# Fitting an antibody Fv to a DUF7696 family protein, one variant at a time

The starting design was an antibody Fv, a heavy and a light variable domain, placed against a DUF7696 family protein from Xanthomonas (the sequence may be one domain of it). Nobody's bench measurements enter into this: the structures and the effects on binding are all computed predictions. Numbering runs sequentially along each chain shown.

Target: MTDDATEQQRRACEARHYLRQGYTDRASVTQLLARITQQLGVASATALHQEMRRQWECRAQWQQEQTR

Starting design: VH: EVQLVESGPALVKPTQTLTLTCSFSGFSLSTGDYEVSWIRQPPGKALEWLALINNILGVDYITYSSSLKTRLTISKDTSKSQVVLTMTNMDPVDTATYYCARKDILGFSAPPGFDLWGRGTLVTVSS VL: QPVLTQPPSASGTPGQRVTISCSGSSSNIGAFDVSWYQQVPGTAPKLLIYGNNKRPSGVPDRFSGSKSATSASLAISGLQSEDEADYYCAAADGSSSYSRVFGGGTKLTVL

Co-folded model of the target and the binder:
């Protein structure tokens, strides 16, 4: 297991957090990415967006896991 | 009007490099709203996804089909509203109609599929 | 062989309900949303279903989608002659660098 795999799981959990908070429409995602860019820089914001997109596409898998 | 138009050679000889251009209008790749993919279809056969490019906050993101990645390069020129695909070492089995298609990537509640396709351009690879 | 498996053909008569299956694996349909595309011969594909079961604006409600485990299904009720087309399922696939995969396509004939 590489450091990249550990970081990927951290990013996945963070992405799920924001998706659960309702950041799913264009306006809310734009506001979130602007805030993350200001706080942590553009690299962090783009990585978060990519992971949120990935996690949204597979949301049925992890949303059901949380209810178990 | 929102559209994509593919252009490139209709005929390519084996071993040559194919260069295809997707010219788009009515939307932008500079704001991170959209992703453009290349997808091909051999005559009478299934669709095959090749590559994508998008831009999120000034950073380009590119992904290639794992089986073809050593032969493919995708790039964009946002000032010309173009996405370019090159595919090296063409072979007769690469004969296909090549499409570019876009996907909305900024929000997640909008349709996540390819909502706009070009009409396609047929590329024949023949000796 | 396509990663997602569809029957090569299907048929029905006007007014009937037909279904088209799409079989995948835990790395694609089992993990990610399914979309469906309609391709009328000689034209580019058109998005028909996204998010497993949702229709974009302009797609009639007689088209519906569903997913169970690693399989997806497109259903067309009230079949019409203009529904004669090729239909493709698609999904992300996480087994090889988060790529995109299509089914092999189903040719629907309206008798």
């Amino acid at each position: 297991m590489t450091d990249d795999a550990t970081e990927q799981q951290r990013r996945a959990c963070e992405a799920r957090h924001y998706l659960r908070q309702g950041y799913t429409d264009r306006a809310s995602v734009t506001q979130l990415l602007a805030r993350i860019t200001q706080q942590l820089g553009v690299a962090s914001a783009t990585a978060l967006h990519q992971e949120m997109r990935r996690q949204w596409e597979c949301r049925a898998q992890w949303q059901q896991e949380q209810t178990r | 009007e929102v559209q994509l138009v593919e252009s490139g050679p209709a005929l390519v000889k084996p071993t040559q490099t194919l260069t295809l251009t997707c010219s788009f209008s009515g939307f932008s790749l500079s704001t991170g709203d959209y992703e453009v993919s290349w997808i091909r279809q051999p005559p009478g056969k299934a669709l095959e996804w090749l590559a994508l490019i998008n831009n999120i906050l000034g950073v380009d993101y590119i992904t290639y089909s794992s089986s073809l990645k050593t032969r493919l390069t995708i790039s964009k020129d946002t000032s010309k509203s173009q996405v370019v695909l090159t595919m090296t070492n063409m072979d007769p089995v690469d004969t296909a109609t090549y499409y570019c298609a876009r996907k909305d990537i900024l929000g997640f509640s909008a349709p996540p599929g390819f909502d706009l396709w070009g009409r396609g351009t047929l590329v024949t690879v023949s000796s | 062989q396509p990663v997602l498996t569809q029957p090569p053909s299907a048929s029905g008569t006007p007014g009937q309900r037909v279904t088209i299956s799409c079989s995948g694996s835990s790395s694609n349909i089992g993990a990610f949303d399914v979309s469906w595309y309609q391709q009328v011969p000689g034209t580019a594909p058109k998005l028909l279903i996204y998010g497993n079961n949702k229709r974009p604006s302009g797609v009639p409600d007689r088209f519906s989608g569903s997913k169970s485990a690693t399989s997806a299904s497109l259903a067309i009720s009230g079949l019409q002659s203009e529904d004669e087309a090729d239909y493709y399922c698609a999904a992300a696939d996480g087994s090889s660098s988060y790529s995109r995969v299509f089914g092999g396509g189903t040719k629907l004939t309206v008798l």

The modelled site was mostly helical, with a short loop around target Thr24. Heavy Phe108, in CDR-H3, sat among target Leu19, Val29, Met52 and Trp56. Around it ran charge pairs: heavy Asp33 and Asp104 with target Arg26, heavy Glu35 with target Arg53, and light Asp33 with target Arg59. CDR-H2 lay over target Thr46, His49 and Gln50, while light Phe32 and Tyr98 met target Glu57.

Each variant below is compared with the working design, meaning the best one so far.

## 1. Heavy Val59 to Gly, light Asp33 to Glu

In CDR-H2, heavy Val59 packed on target Thr46. In CDR-L1, light Asp33 paired its charge with target Arg59 and shared a backbone hydrogen bond with target Glu57.

Introduce both substitutions and what you got was no real shift in predicted binding, so the working design stayed as it was. Gly59 had no steady contact, while Glu33 kept both of Asp33's interactions. That fits the chemistry, since Glu carries the same charge on a slightly longer side chain.

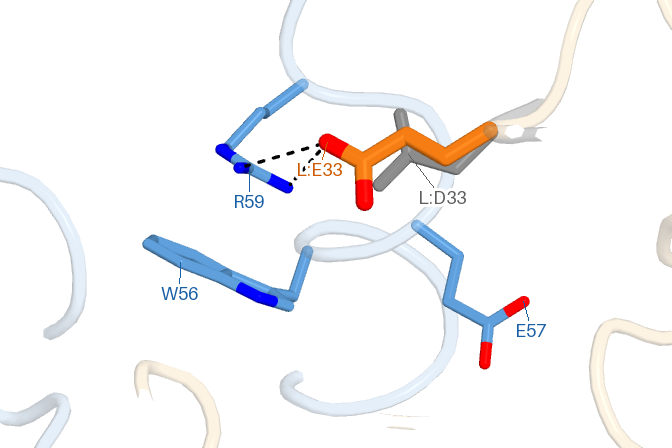
Close-up of light Asp33 to Glu, old side chain gray and new one orange, with target Trp56, Glu57 and Arg59 in blue. In every panel, a dashed line is a polar contact in that particular model; the text follows the consensus of the predictions, so the two can differ.

## 2. Heavy Tyr61 to Asp, heavy Ser109 to Ile, light Phe32 to Leu

Heavy Tyr61 (CDR-H2) packed on target Gln50. Heavy Ser109 (CDR-H3) shared a backbone hydrogen bond with target Thr24. Light Phe32 (CDR-L1) packed on target Glu57 and Cys58.

Should the binder carry all three, its affinity was predicted to hold about steady, and none was carried forward. Asp61 lost its contact and Leu32 no longer reached Cys58, but Ile109 now packed on target Thr24, Asp25 and Trp56. Perhaps the bulkier Ile offset the losses elsewhere.

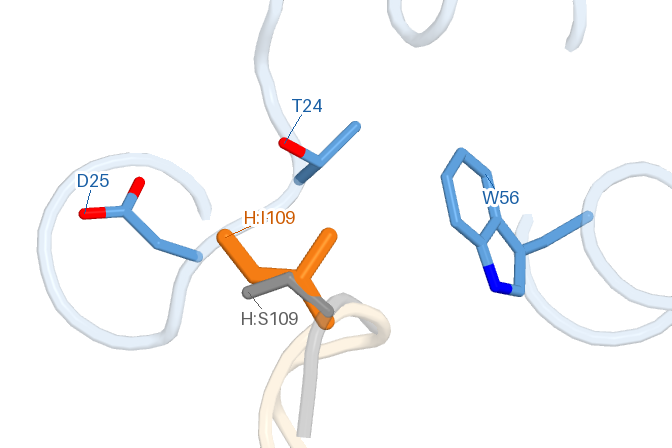
Close-up of heavy Ser109 to Ile beside target Thr24, Asp25 and Trp56.

## 3. Heavy Asp33 to Gly, heavy Asn54 to Gln

Heavy Asp33 (CDR-H1) packed on target Arg26 and formed a salt bridge with it. Heavy Asn54 (CDR-H2) only grazed target Gln50 and Arg53.

The predicted binding call for this pair was a gain, and both substitutions joined the working design. Arg26 now took hydrogen bonds with the backbone of heavy Gly32 and Gly33, and heavy Tyr34 packed on it. Gln54 still made only slight contact. The salt bridge between heavy Glu35 and target Arg53 dropped out, so this was a trade. One inference is that removing a side chain let the CDR-H1 backbone come closer to Arg26.

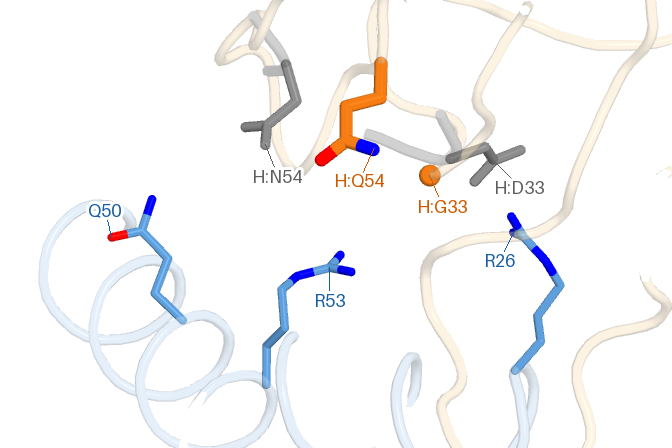
Close-up of heavy Asp33 to Gly and heavy Asn54 to Gln, with target Arg26, Gln50 and Arg53.

## 4. Heavy Tyr34 to Pro, heavy Ile105 to Ser, heavy Ser109 to Val

Heavy Tyr34 (CDR-H1) packed on target Arg26. In CDR-H3, the backbone of heavy Ile105 hydrogen-bonded to target Arg53, and heavy Ser109 hydrogen-bonded to target Thr24 and packed on Thr24 and Trp56.

The three together left the binder's predicted hold on the target looser than before, and the working design was kept. The model did not settle on a placement reliable enough to read contacts from, so the cause stays open. Proline's rigid backbone is one possible contributor.

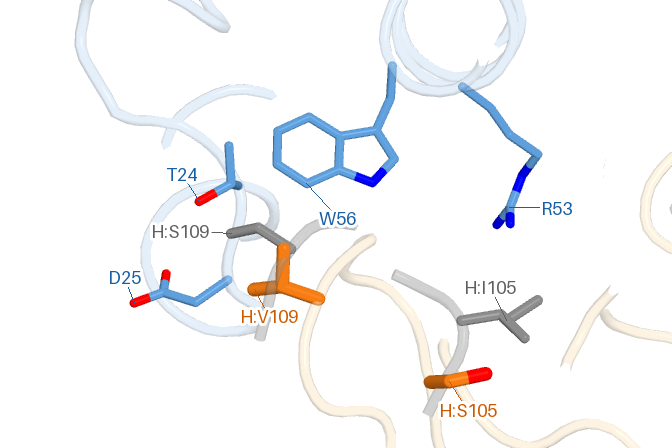
Close-up of heavy Ser109 to Val and heavy Ile105 to Ser, with target Thr24, Asp25, Arg53 and Trp56.

## 5. Heavy Gln54 to Tyr, heavy Ile56 to Leu, heavy Gly107 to Ser

In CDR-H2, heavy Gln54 brushed target Arg53 and heavy Ile56 packed on target His49. Heavy Gly107 (CDR-H3) lay lightly against target Thr24, Asp25 and Arg26.

Introduce these three and what you got was a predicted improvement in binding, so all of them were carried forward. Tyr54 hydrogen-bonded to target Gln50, Leu56 packed on target Leu33, Thr46 and His49, and Ser107 packed on Arg26. The heavy Glu35 salt bridge with Arg53 also returned. Fuller side-chain contact is a likely reason, though the shares can't be separated.

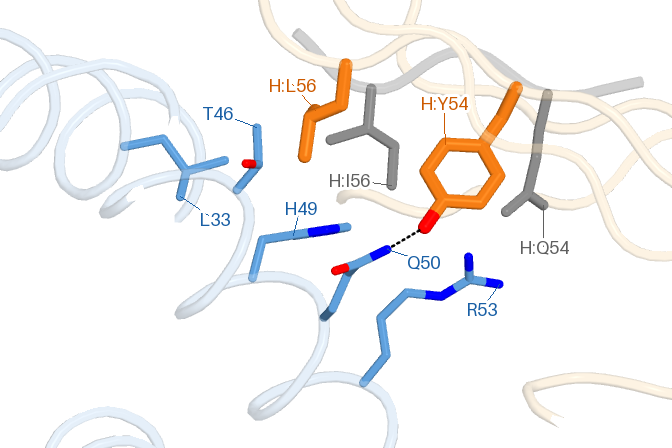
Close-up of heavy Ile56 to Leu and heavy Gln54 to Tyr, with target Leu33, Thr46, His49, Gln50 and Arg53.

## 6. Heavy Phe108 to Tyr, light Asp33 to Ile

Heavy Phe108 packed on target Leu19, Thr24, Val29, Met52, Arg53 and Trp56, with backbone hydrogen bonds to Thr24 and Trp56. Light Asp33 still held target Arg59 by charge and target Glu57 through its backbone.

Should the binder carry this pair, its predicted affinity would fall by a wide margin, and the working design was unchanged. Tyr108 kept all of Phe108's contacts, while Ile33 lost the salt bridge. The contacts alone don't explain so large a drop. A hydroxyl added in a largely greasy spot may have cost something, but the two substitutions weren't tested apart.

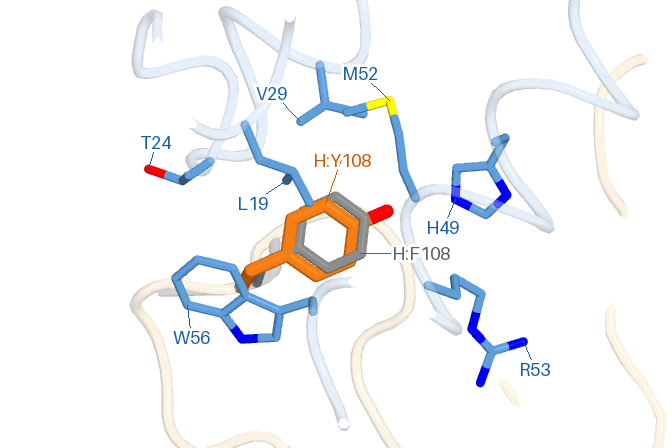
Close-up of heavy Phe108 to Tyr, with target Leu19, Thr24, Val29, His49, Met52, Arg53 and Trp56.

## 7. Heavy Tyr34 to Pro, heavy Ile105 to Val

Heavy Tyr34 now made only slight contact with target Arg26. Heavy Ile105 packed on target His49 and Arg53, and its backbone hydrogen-bonded to His49.

The predicted binding call was a loss, and neither substitution was kept. Val105 preserved every contact of Ile105, and Pro34 gave up little, so the contacts don't account for the result. Proline's restriction of the CDR-H1 backbone is again a reasonable suspicion.

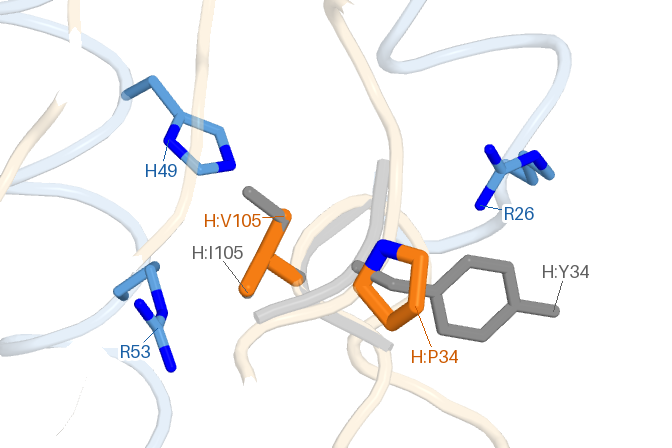
Close-up of heavy Ile105 to Val and heavy Tyr34 to Pro, with target Arg26, His49 and Arg53.

## 8. Heavy Pro112 to Gly, light Tyr98 to Phe

Heavy Pro112, in CDR-H3, had no steady contact with the target. Light Tyr98 (CDR-L3) had drifted from its starting hydrogen bond with target Glu57 and just touched target Arg53 and Arg54.

This pair left the binder's hold on the target tighter, by prediction, and both substitutions entered the working design. Gly112 still touched nothing, but Phe98 packed on target Gln50, Arg53 and Arg54, and light Arg100 gained a salt bridge with Glu57. A flat aromatic ring can stack well against arginine, which may be part of the reason.

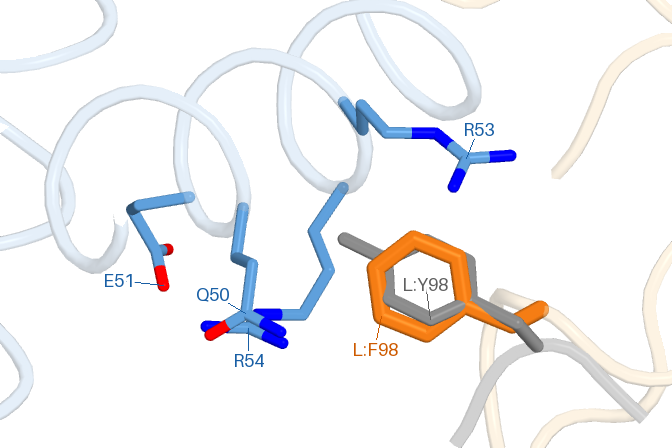
Close-up of light Tyr98 to Phe, with target Gln50, Glu51, Arg53 and Arg54.

## 9. Heavy Gly32 to Val, heavy Ser109 to Arg

The backbone of heavy Gly32 (CDR-H1) hydrogen-bonded to target Arg26. Heavy Ser109 shared its backbone hydrogen bond with target Thr24.

Introduce both and what you got was no clear shift in predicted binding, so the working design stood. Val32 lost its contact, whereas Arg109 kept the backbone bond and added a hydrogen bond and packing on Thr24. The likeliest reading is a gain and a loss that roughly cancelled.

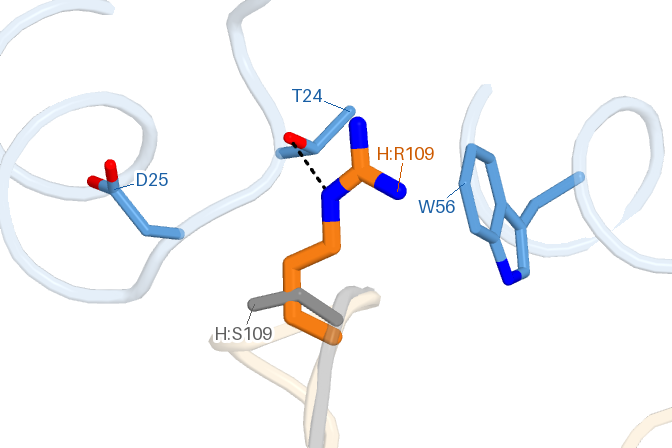
Close-up of heavy Ser109 to Arg, with target Thr24, Asp25 and Trp56.

## 10. Heavy Ser107 to Thr, light Asp33 to Ala

Heavy Ser107 packed on target Arg26. Light Asp33 held target Arg59 by charge, but its own negative charge also sat near target Glu57.

Should the binder carry both, its predicted affinity would hold about steady, and neither was adopted. Thr107 made only light contact. Ala33 kept the backbone bond to Glu57 but lost the salt bridge. Removing the acid also removed its repulsion from Glu57, which may be why the loss cost so little.

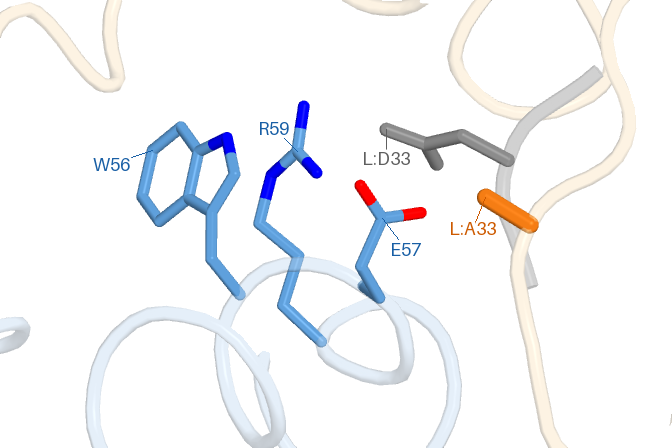
Close-up of light Asp33 to Ala, with target Trp56, Glu57 and Arg59.

## 11. Heavy Ser109 to Thr, light Phe32 to Tyr, light Ala92 to Ser

Heavy Ser109 had its backbone bond with target Thr24. Light Phe32 packed on target Glu57 and Cys58, and light Ala92 (CDR-L3) skimmed Glu57.

The predicted binding call was a gain, and all three went into the working design. Thr109 kept the backbone bond and packed on Thr24, while Tyr32 and Ser92 touched what their predecessors had. Nearby, light Ser96 began packing on target Arg54. Thr109's extra methyl group plausibly helped, but nothing here isolates it.

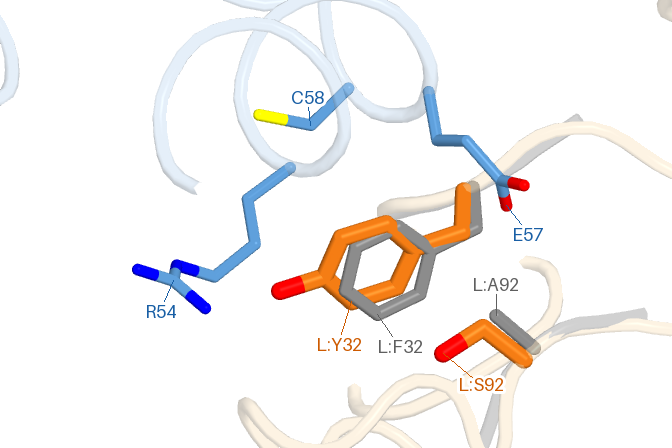
Close-up of light Phe32 to Tyr and light Ala92 to Ser, with target Arg54, Glu57 and Cys58.

## 12. Heavy Tyr54 to Asn, heavy Ser107 to Asp

Heavy Tyr54 hydrogen-bonded to target Gln50, and heavy Ser107 packed on target Arg26. The first substitution restored the starting residue.

The two left the binder's predicted hold tighter than the working design's, and both were carried forward. Asn54 merely grazed target Arg53, while Asp107 packed on target Asp25 and Arg26. A negative charge beside Arg26 is a plausible benefit, tempered by Asp25 close by.

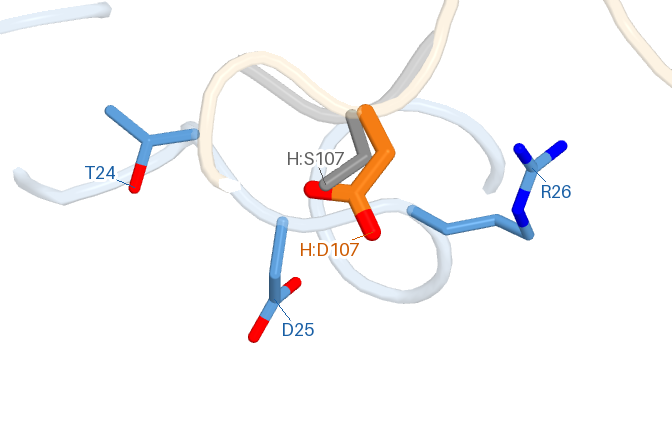
Close-up of heavy Ser107 to Asp, with target Thr24, Asp25 and Arg26.

## 13. Heavy Asp107 to Asn, heavy Phe108 to Met

Heavy Asp107 packed on target Asp25 and Arg26. Heavy Phe108 still filled its place among Leu19, Val29, Met52 and Trp56 of the target.

Introduce both and what you got was a predicted decline in binding, so the working design was retained. Asn107 touched only Arg26, and Met108 kept its backbone bonds but no longer packed on Leu19. Losing a charge and an aromatic ring together is a fair explanation, with the shares unknown.

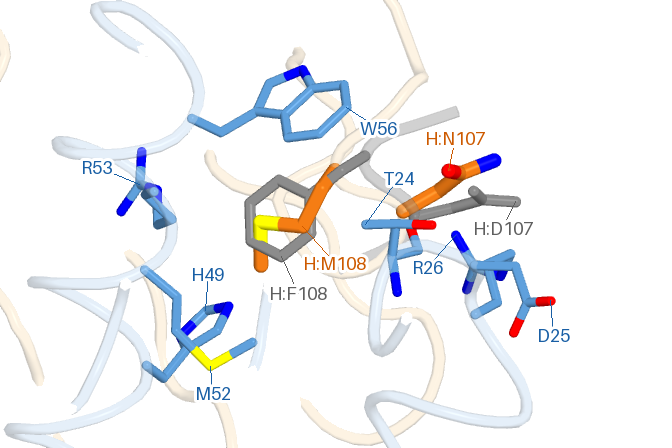
Close-up of heavy Phe108 to Met and heavy Asp107 to Asn, with target Thr24, Asp25, Arg26, His49, Met52, Arg53 and Trp56.

## 14. Heavy Gly33 to Tyr, heavy Phe108 to Glu

Heavy Gly33 barely met target Arg26, and heavy Phe108 held the same contacts as before.

Should the binder carry both, its predicted affinity would fall steeply, and neither was kept. Tyr33 actually gained contacts, with target Arg26, Val29 and Thr30. Glu108 packed only on Thr24 and Trp56, and its charge lay near target Asp25. Putting a charged side chain in a greasy spot beside another acid probably hurt, though Tyr33 can't be cleared.

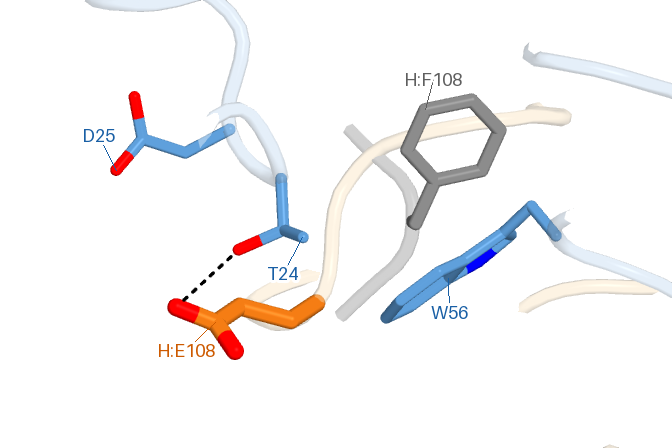
Close-up of heavy Phe108 to Glu, with the old binder laid onto the new pose and target Thr24, Asp25 and Trp56 drawn.

## 15. Heavy Asp107 to Ser, light Phe98 to Tyr

Heavy Asp107 packed on target Asp25 and Arg26, and light Phe98 on target Gln50, Arg53 and Arg54.

The predicted binding call was a loss, leaving the working design in place. Ser107 touched only Arg26. Tyr98 hydrogen-bonded to target Glu57 but dropped Gln50, and the salt bridge from heavy Lys103 to Glu57 disappeared. The new hydrogen bond apparently didn't make up for the lost charge and packing.

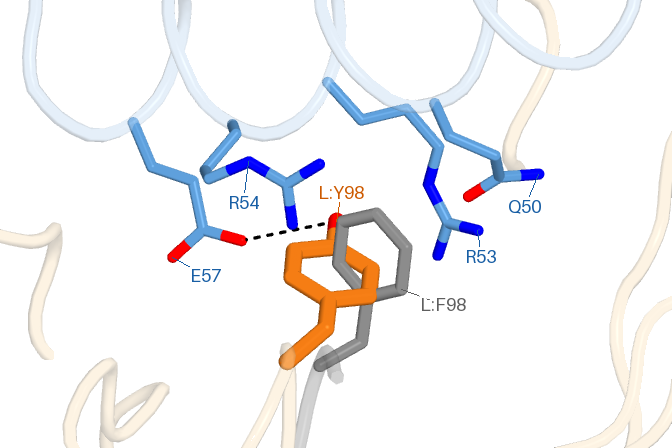
Close-up of light Phe98 to Tyr, with target Gln50, Arg53, Arg54 and Glu57.

## 16. Heavy Leu106 to Gly, light Asp33 to Asn, light Ser92 to Pro

Heavy Leu106 (CDR-H3) packed on target Arg26 and Val29. Light Asp33 held target Arg59 and Glu57, and light Ser92 skimmed Glu57.

The trio left the binder's predicted hold about as it was, and none was adopted. Gly106 made only slight contact, and Pro92 matched Ser92. Asn33 lost the salt bridge, but its side chain hydrogen-bonded to the backbone of Glu57, which may have compensated in part.

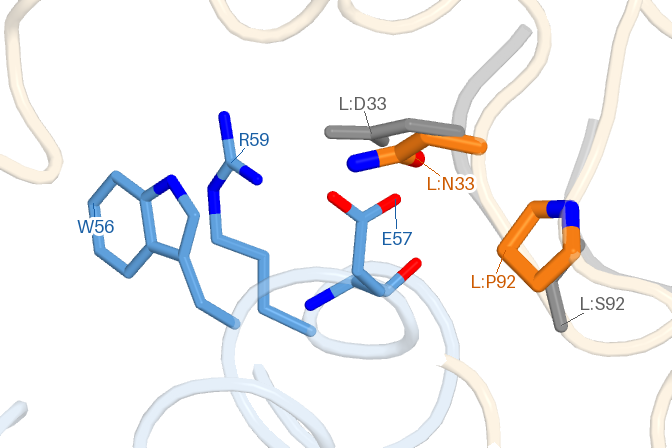
Close-up of light Asp33 to Asn and light Ser92 to Pro, with target Trp56, Glu57 and Arg59.

## The overall best, and what this target wants

The best design was the one from variant 12, predicted to bind far better than the start. It carried heavy Gly33, Leu56, Asp107, Thr109 and Gly112, and light Tyr32, Ser92 and Phe98.

Final design: VH: EVQLVESGPALVKPTQTLTLTCSFSGFSLSTGGYEVSWIRQPPGKALEWLALINNLLGVDYITYSSSLKTRLTISKDTSKSQVVLTMTNMDPVDTATYYCARKDILDFTAPGGFDLWGRGTLVTVSS VL: QPVLTQPPSASGTPGQRVTISCSGSSSNIGAYDVSWYQQVPGTAPKLLIYGNNKRPSGVPDRFSGSKSATSASLAISGLQSEDEADYYCAASDGSSSFSRVFGGGTKLTVL

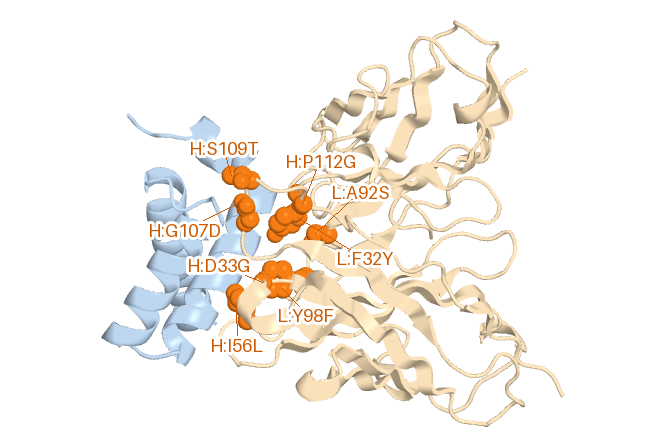
The whole final complex, target pale blue and binder pale orange, with side chains that differ from the start shown as orange spheres.

Every variant combined substitutions, so these lessons are leanings. The predictions most consistently favored Phe at heavy 108, a large, greasy, aromatic side chain among target Leu19, Val29, Met52 and Trp56. Tyr, Met and Glu there all came with predicted losses, though never alone.

At heavy 107, beside target Arg26, they favored Asp; Asn and Ser in its place accompanied losses. At light 98 they favored Phe over Tyr, packed against target Arg53 and Arg54. Compact residues suited the edge of the site: Gly at heavy 33, Leu at heavy 56 and Thr at heavy 109 all arrived with predicted gains.

Light 33 looked forgiving. Glu, Ala and Asn each appeared in variants with little predicted change, and Ile's large loss was shared with Tyr108. The charge pairs of heavy Asp104 with target Arg26, heavy Glu35 with Arg53 and light Arg100 with Glu57 suit this charged surface, but those positions were never varied.

As for what to avoid, the predictions spoke against polar or charged groups at heavy 108 and against Pro at heavy 34, which was present in two losing variants. Replacing heavy Ile105 is also doubtful, but both attempts included that same proline.